Mutating a minibinder against a Gcp-like domain-containing protein

The target was a Gcp-like domain-containing protein from the Patescibacteria group.

Target sequence: MWLFLDTHASRLSRFAWMEKGKEPKIIELEGRSNVLLPKLAKDRKNFQLLEGVCVVSGPGSFSAVRTGVLYANLLSRLKKVPLIGMMVEDAVDLSRLAKELTDGRRTTEASKYVAPIYDAEPNITLPKNP

Starting binder: EEEEEEEEEEEIKKLIKKRRKSWDKFLRKAAEAVAKKAEKLGGGHSFKLIMKLLRKYQKKMDEMDEKLEEELEEVLQ

Predicted starting complex, target first:
Amino acid sequence: MWLFLDTHASRLSRFAWMEKGKEPKIIELEGRSNVLLPKLAKDRKNFQLLEGVCVVSGPGSFSAVRTGVLYANLLSRLKKVPLIGMMVEDAVDLSRLAKELTDGRRTTEASKYVAPIYDAEPNITLPKNP
Amino acid sequence: EEEEEEEEEEEIKKLIKKRRKSWDKFLRKAAEAVAKKAEKLGGGHSFKLIMKLLRKYQKKMDEMDEKLEEELEEVLQ
Repeated sequence: MWLFLDTHASRLSRFAWMEKGKEPKIIELEGRSNVLLPKLAKDRKNFQLLEGVCVVSGPGSFSAVRTGVLYANLLSRLKKVPLIGMMVEDAVDLSRLAKELTDGRRTTEASKYVAPIYDAEPNITLPKNP
Repeated sequence: EEEEEEEEEEEIKKLIKKRRKSWDKFLRKAAEAVAKKAEKLGGGHSFKLIMKLLRKYQKKMDEMDEKLEEELEEVLQ
């Protein structure tokens, strides 16, 4: 079983448990990305079956993308399972991704560490006469 | 007025860049600490330990974000 994490977008988090022979069910959570962990805490059995972690590393908002990246790095180290980071454009067809991951076809892409990739520098505009 | 506005924008950009660097260091240290803990335990980790560690590092990240929010408010005053 693979865990897919995607928190690159501000105020929207996604995850899926990817199991061989099953279509992945995408769970979306609205709000700050720290709402993700309480939801994952309900999935005890799936963590026992964990074979790998896949995370969207970006580009994404600084406030949001870090959560999925943090969890992915820590989980892979604790469970000693493959960690795969990918760009948002590579995480579009989740059904195909799930088949590739659960078939063991992408383990050569694993790394020991995934760094977040941030959006371009914030464009900060202030009123001239506040 | 234009100099004051440009000065505030530059200060905000510097603060955000500094926080990105601090967070990158935090993540690397967290991953290393967890890897050492996993090695000492030798294998099978309880679900409780996994959630405890994820909550711990989430809380530390939330604290860093609160500090950033406070610093941004000071610049914008």

All structures and binding changes here were computed with a prediction model, not measured in the lab.

1. The variant with tryptophan in place of binder Glu8, glycine in place of Ala30 and leucine in place of Glu32 was predicted to bind less tightly than its parent, the starting design. Trp8 met target Leu126 just as glutamate had, while Leu32 lost a marginal contact with target Arg77. Glycine may have destabilized the first helix, but its effect was not isolated.

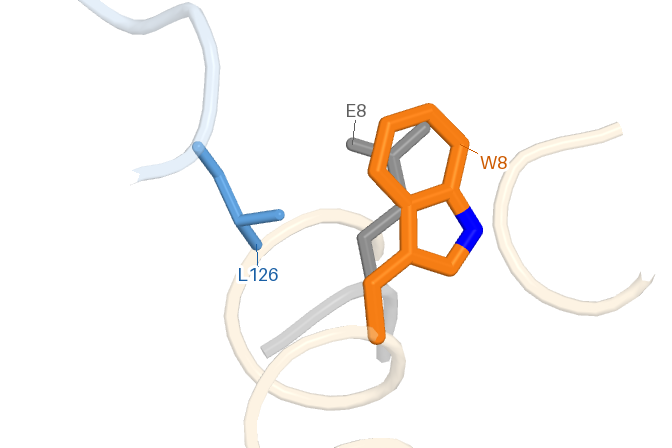
Tryptophan in place of binder Glu8 beside target Leu126, with the old side chain gray, the new one orange and the target blue. Dashes in these pictures mark polar contacts in a single prediction; a bond that most other predictions lack is treated as absent in the text.

2. Here's the takeaway for tyrosine in place of binder Glu9, aspartate in place of Arg20 and glutamate in place of Phe47: predicted binding held steady, so the parent stayed. Position 20 lost target Phe62, which binder Arg19 picked up. Glu47 left target Ala41 and Phe47 but lay against Arg44 and Lys45 and hydrogen-bonded to Gln48, so polar contacts may have offset the lost hydrophobic ones.

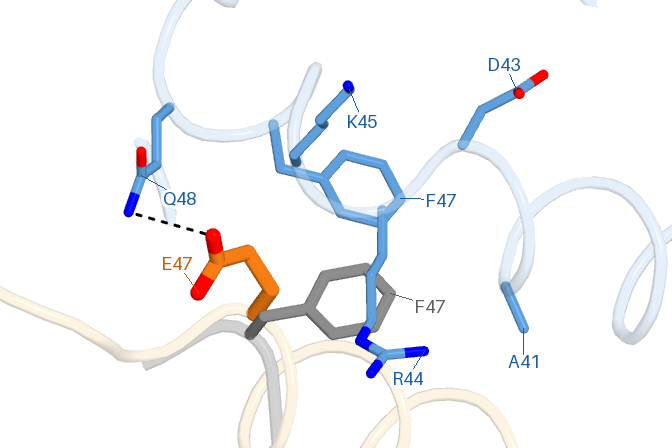
Glutamate in place of binder Phe47, with target Ala41, Arg44, Lys45, Phe47 and Gln48.

3. Tyrosine in place of Lys17, alanine in place of Val34 and lysine in place of Ala35 in the binder were expected to leave affinity intact, and were not kept. Tyr17 traded a salt bridge with target Glu121 for contact with Pro122. Ala34 still reached target Leu74, Arg77 and Leu78, suggesting that a small side chain sufficed there.

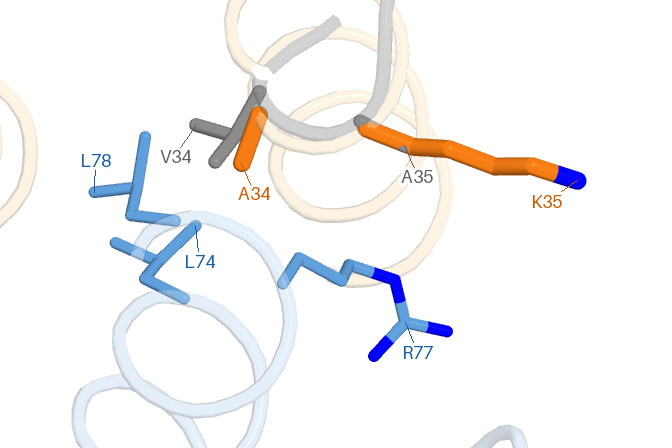
Alanine in place of binder Val34 and lysine in place of Ala35, with target Leu74, Arg77 and Leu78.

4. Modelled binding held with methionine in place of binder Glu5, serine in place of Asp24 and asparagine in place of Tyr57, leaving the parent unchanged. Met5 lost target Lys128, and Ser24 lost the hydrogen bond to target Tyr118. Asn57 retained target Leu70 and Leu74, while binder Phe26 also settled against Leu70, perhaps compensating for the missing ring.

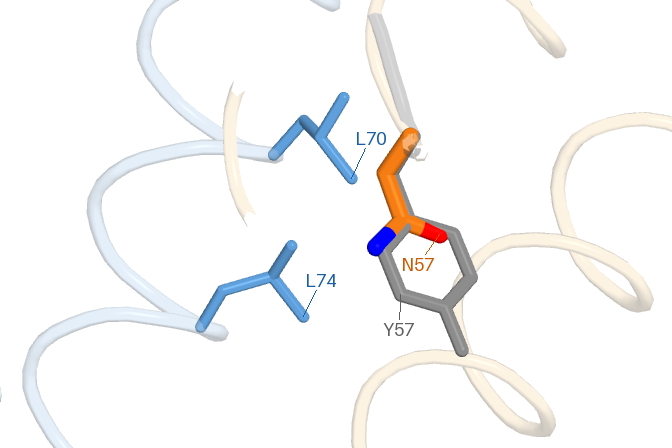
Asparagine in place of binder Tyr57, with target Leu70 and Leu74.

5. The variant with isoleucine in place of binder Glu8, tryptophan in place of Ile16 and tyrosine in place of Arg19 was predicted to bind about as well as the parent, which stayed. Both new rings reached target Phe62, but binder Trp23 lost that contact and Ile8 let go of target Leu126. The packing seemed mostly to have been redistributed.

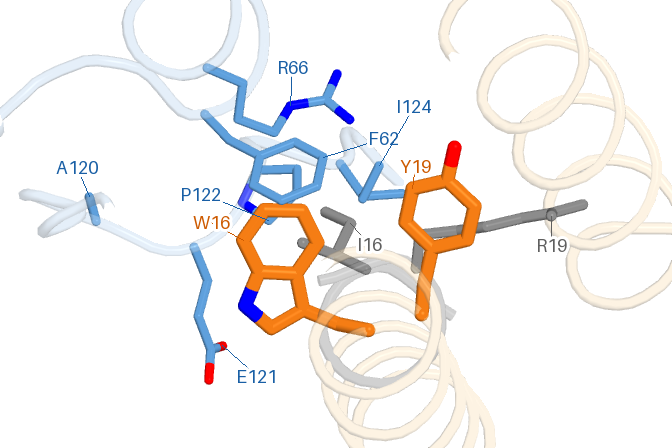
Tryptophan in place of binder Ile16 and tyrosine in place of Arg19, with target Phe62 and Pro122.

6. For lysine in place of binder Glu5 and valine in place of Ala35, the takeaway was steady predicted binding, and neither mutation was kept. Lys5 gave up target Lys128, while Val35 rested on target Arg77 as alanine and lysine had. Position 35 appeared tolerant of both size and charge.

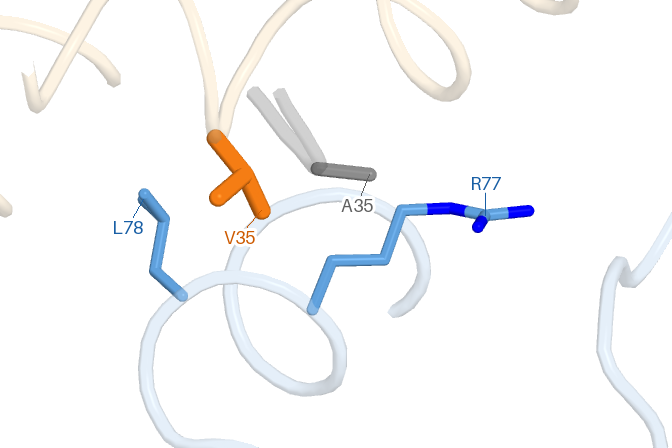
Valine in place of binder Ala35, with target Arg77 and Leu78.

7. Glutamine in place of Lys17, valine in place of Leu27 and alanine in place of Glu69 in the binder were expected to preserve affinity, and the parent stood. The salt bridge to target Glu121 again looked dispensable. The shorter Val27 still reached target Leu70, Asn73 and Tyr113, and binder position 69 had no lasting target contact either way.

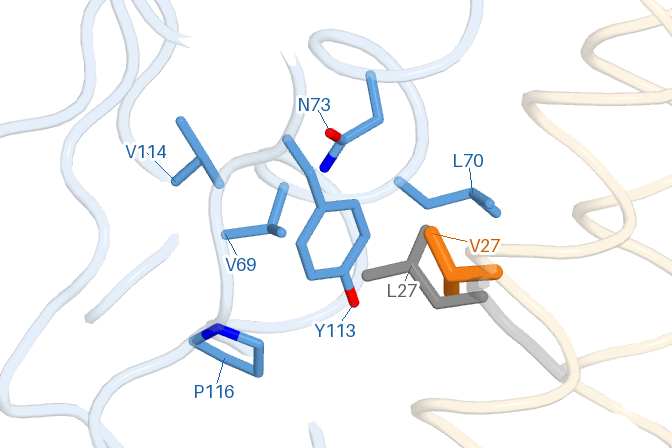
Valine in place of binder Leu27, with target Leu70, Asn73 and Tyr113.

8. With proline in place of binder Glu39 and alanine in place of Leu54, computed binding worsened, and both were dropped. On the second helix, Leu54 had covered a hydrophobic patch of target Leu37, Tyr71, Leu74 and Leu75; alanine no longer reached Leu74 or Leu75. That lost packing was a plausible cause, though proline could also have distorted the first helix.

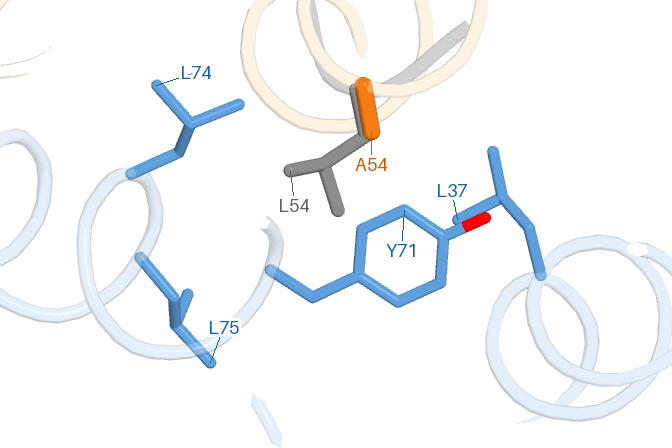
Alanine in place of binder Leu54, with target Leu37, Tyr71, Leu74 and Leu75.

9. The variant with glutamine in place of binder Glu2 and tryptophan in place of His45 was predicted to match the parent, and did not replace it. Position 2 stayed off the interface. In the binder's loop, Trp45 still leaned on target Leu78 but lacked histidine's hydrogen bond to its backbone, apparently at little cost.

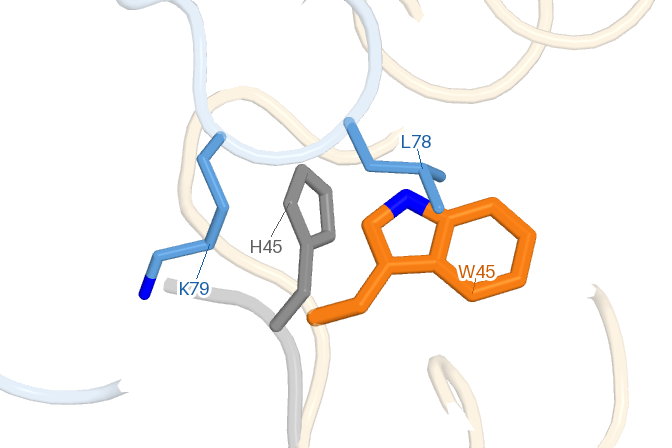
Tryptophan in place of binder His45, with target Leu78 and Lys79.

10. Here's the takeaway for isoleucine in place of binder Trp23 and tyrosine in place of both Ala38 and Gln58: predicted binding improved, making this the new parent. Tyr58 gave up glutamine's hydrogen bond to target Tyr71 but stayed against Asn34 and Tyr71 and added Thr67. Tyr38 rested on target Leu78, which alanine had only grazed. Ile23 kept target Phe62 and Arg66 but lost Pro116. The larger tyrosines may have covered the target's helices better, though no mutation could be credited alone.

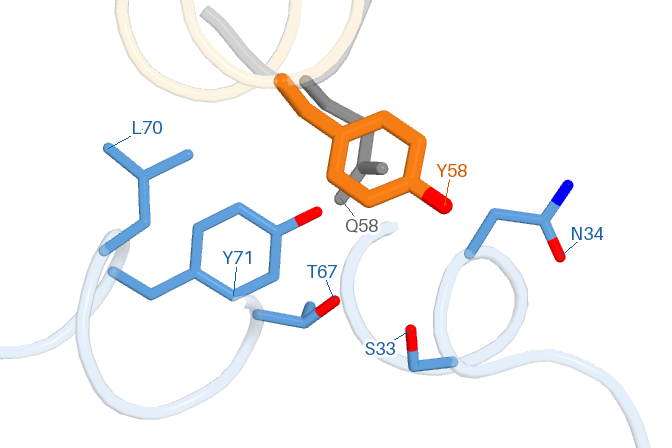
Tyrosine in place of binder Gln58, with target Asn34, Thr67 and Tyr71.

11. Tyrosine in place of Glu9 and leucine in place of Tyr58 in the binder were expected to leave the new parent's affinity intact, and were set aside. Tyr9 lost target Leu126. Leu58 retained target Asn34, Thr67 and Tyr71 and added Leu70, suggesting that nonpolar bulk could serve there without a ring.

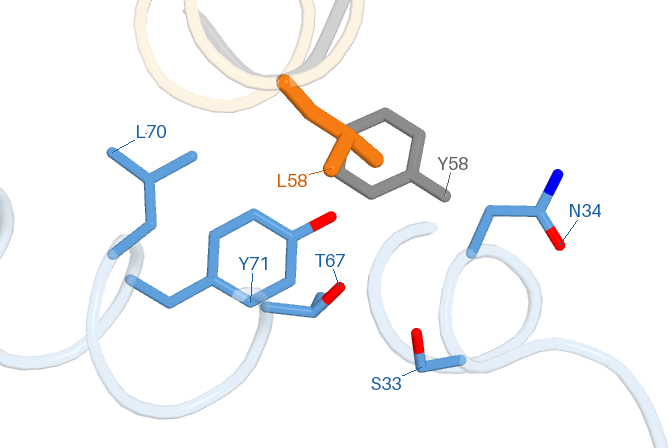
Leucine in place of binder Tyr58, with target Asn34, Thr67, Leu70 and Tyr71.

12. With glutamine in place of binder Glu5 and arginine in place of Met61, modelled binding worsened sharply, so the parent stayed. Met61 had lain against target Arg66 and Leu70. Arg61 hydrogen-bonded to the backbone of target Ser63, but lost Leu70 and put a positive charge beside Arg66. Repulsion and lost hydrophobic contact were the likelier explanation, since Gln5 gained contacts with target Leu126 and Lys128.

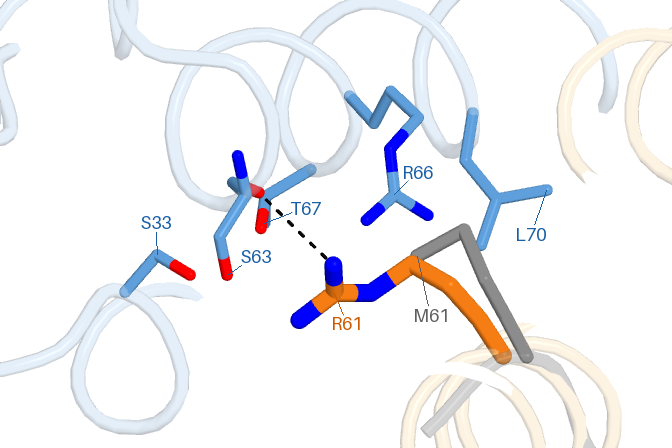
Arginine in place of binder Met61, with target Ser63, Arg66 and Leu70.

13. The variant with arginine in place of binder Glu39, tryptophan in place of His45 and alanine in place of Met61 was predicted to bind less tightly than the parent, and was discarded. Arg39 and Trp45 gained hydrogen bonds with target Lys80 and Leu78, respectively, but Ala61 fell short of target Leu70. Losing that contact without adding a repelling charge at position 61 could explain the milder decline than with arginine.

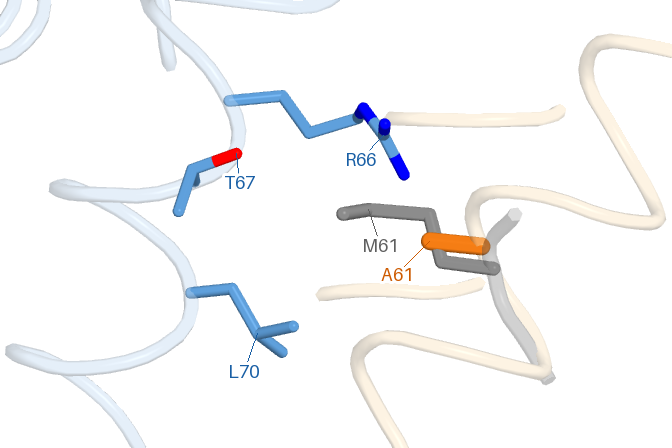
Alanine in place of binder Met61, with target Arg66, Thr67 and Leu70.

14. For isoleucine in place of binder Leu27 and glutamate in place of Arg28, the takeaway was unchanged predicted binding, and the parent remained. Ile27 kept target Leu70 and Pro116 and added Tyr113. Glu28 still lay against target Tyr113, so that contact seemed indifferent to charge.

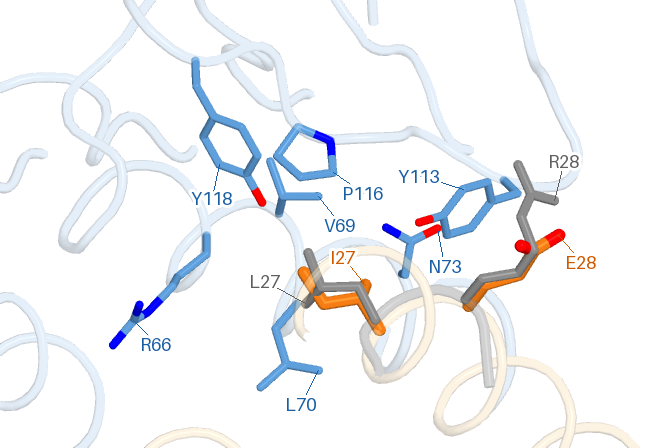
Isoleucine in place of binder Leu27 and glutamate in place of Arg28, with target Leu70, Tyr113 and Pro116.

15. Isoleucine in place of Arg20 and alanine in place of Asp24 in the binder were expected to maintain affinity, and were not adopted. Hydrogen bonds to target Tyr118 and the Asp119 backbone disappeared. Ile20 sat against target Tyr118 and Pro122, where nonpolar contact may have made up the difference.

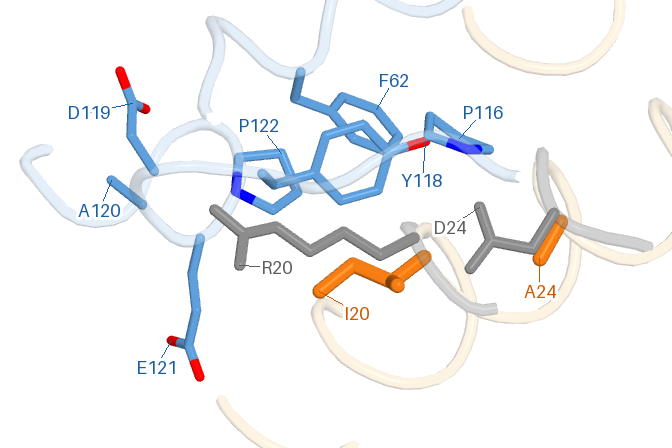
Isoleucine in place of binder Arg20 and alanine in place of Asp24, with target Tyr118, Asp119 and Pro122.

16. With lysine in place of binder Glu8 and threonine in place of Asp24, computed binding improved, and both were kept. Thr24 preserved the hydrogen bond to target Tyr118 and now touched Pro116, as suits a side chain with both a hydroxyl and a methyl. Lys8 reached target Leu126, binder Glu9 hydrogen-bonded to that residue's backbone, and binder Ile12 and Ile16 met target Ile124. Either mutation may have helped seat this target loop along the first helix.

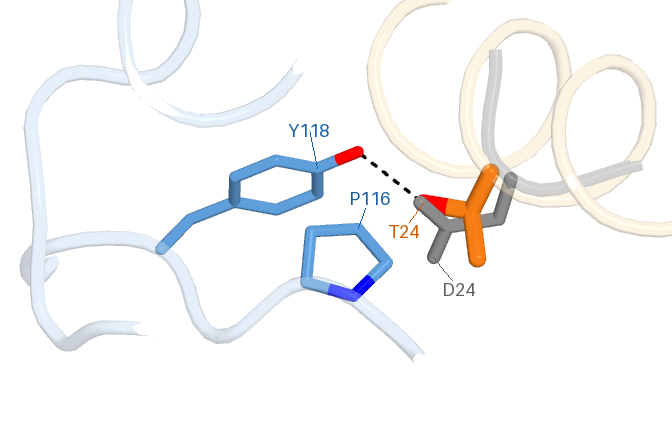
Threonine in place of binder Asp24, with target Pro116 and Tyr118.

The best design overall combined variants 10 and 16, carrying Lys8, Ile23, Thr24, Tyr38 and Tyr58. It was predicted to bind better than the start, with a confidently modelled interface.

Final binder: EEEEEEEKEEEIKKLIKKRRKSITKFLRKAAEAVAKKYEKLGGGHSFKLIMKLLRKYYKKMDEMDEKLEEELEEVLQ

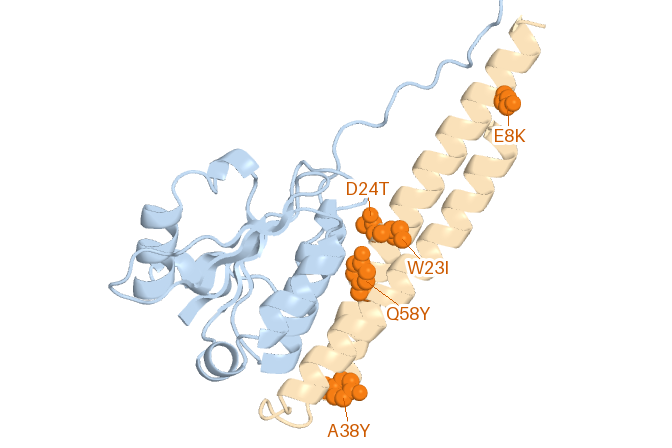
The final complex, with the target pale blue, the binder pale orange and side chains that differ from the start as orange spheres.

Although every variant mixed mutations, the predictions favored substantial nonpolar side chains on the binder's second helix: leucine at 54 against target Leu37, Tyr71, Leu74 and Leu75, methionine at 61 against target Arg66 and Leu70, and tyrosine or leucine at 58 against target Thr67 and Tyr71. On the first helix, the favored combinations placed isoleucine at 23 by target Phe62, tyrosine at 38 on target Leu78, a small hydrogen-bonding threonine at 24 by target Pro116 and Tyr118, and lysine at 8 along target Leu126. Binder positions 17, 20 and 35 looked permissive, and 27 accepted other branched hydrophobic residues. The predictions argued against alanine at 54 or 61, possibly against glycine or proline within the first helix, and most strongly against a positive charge at 61, beside target Arg66.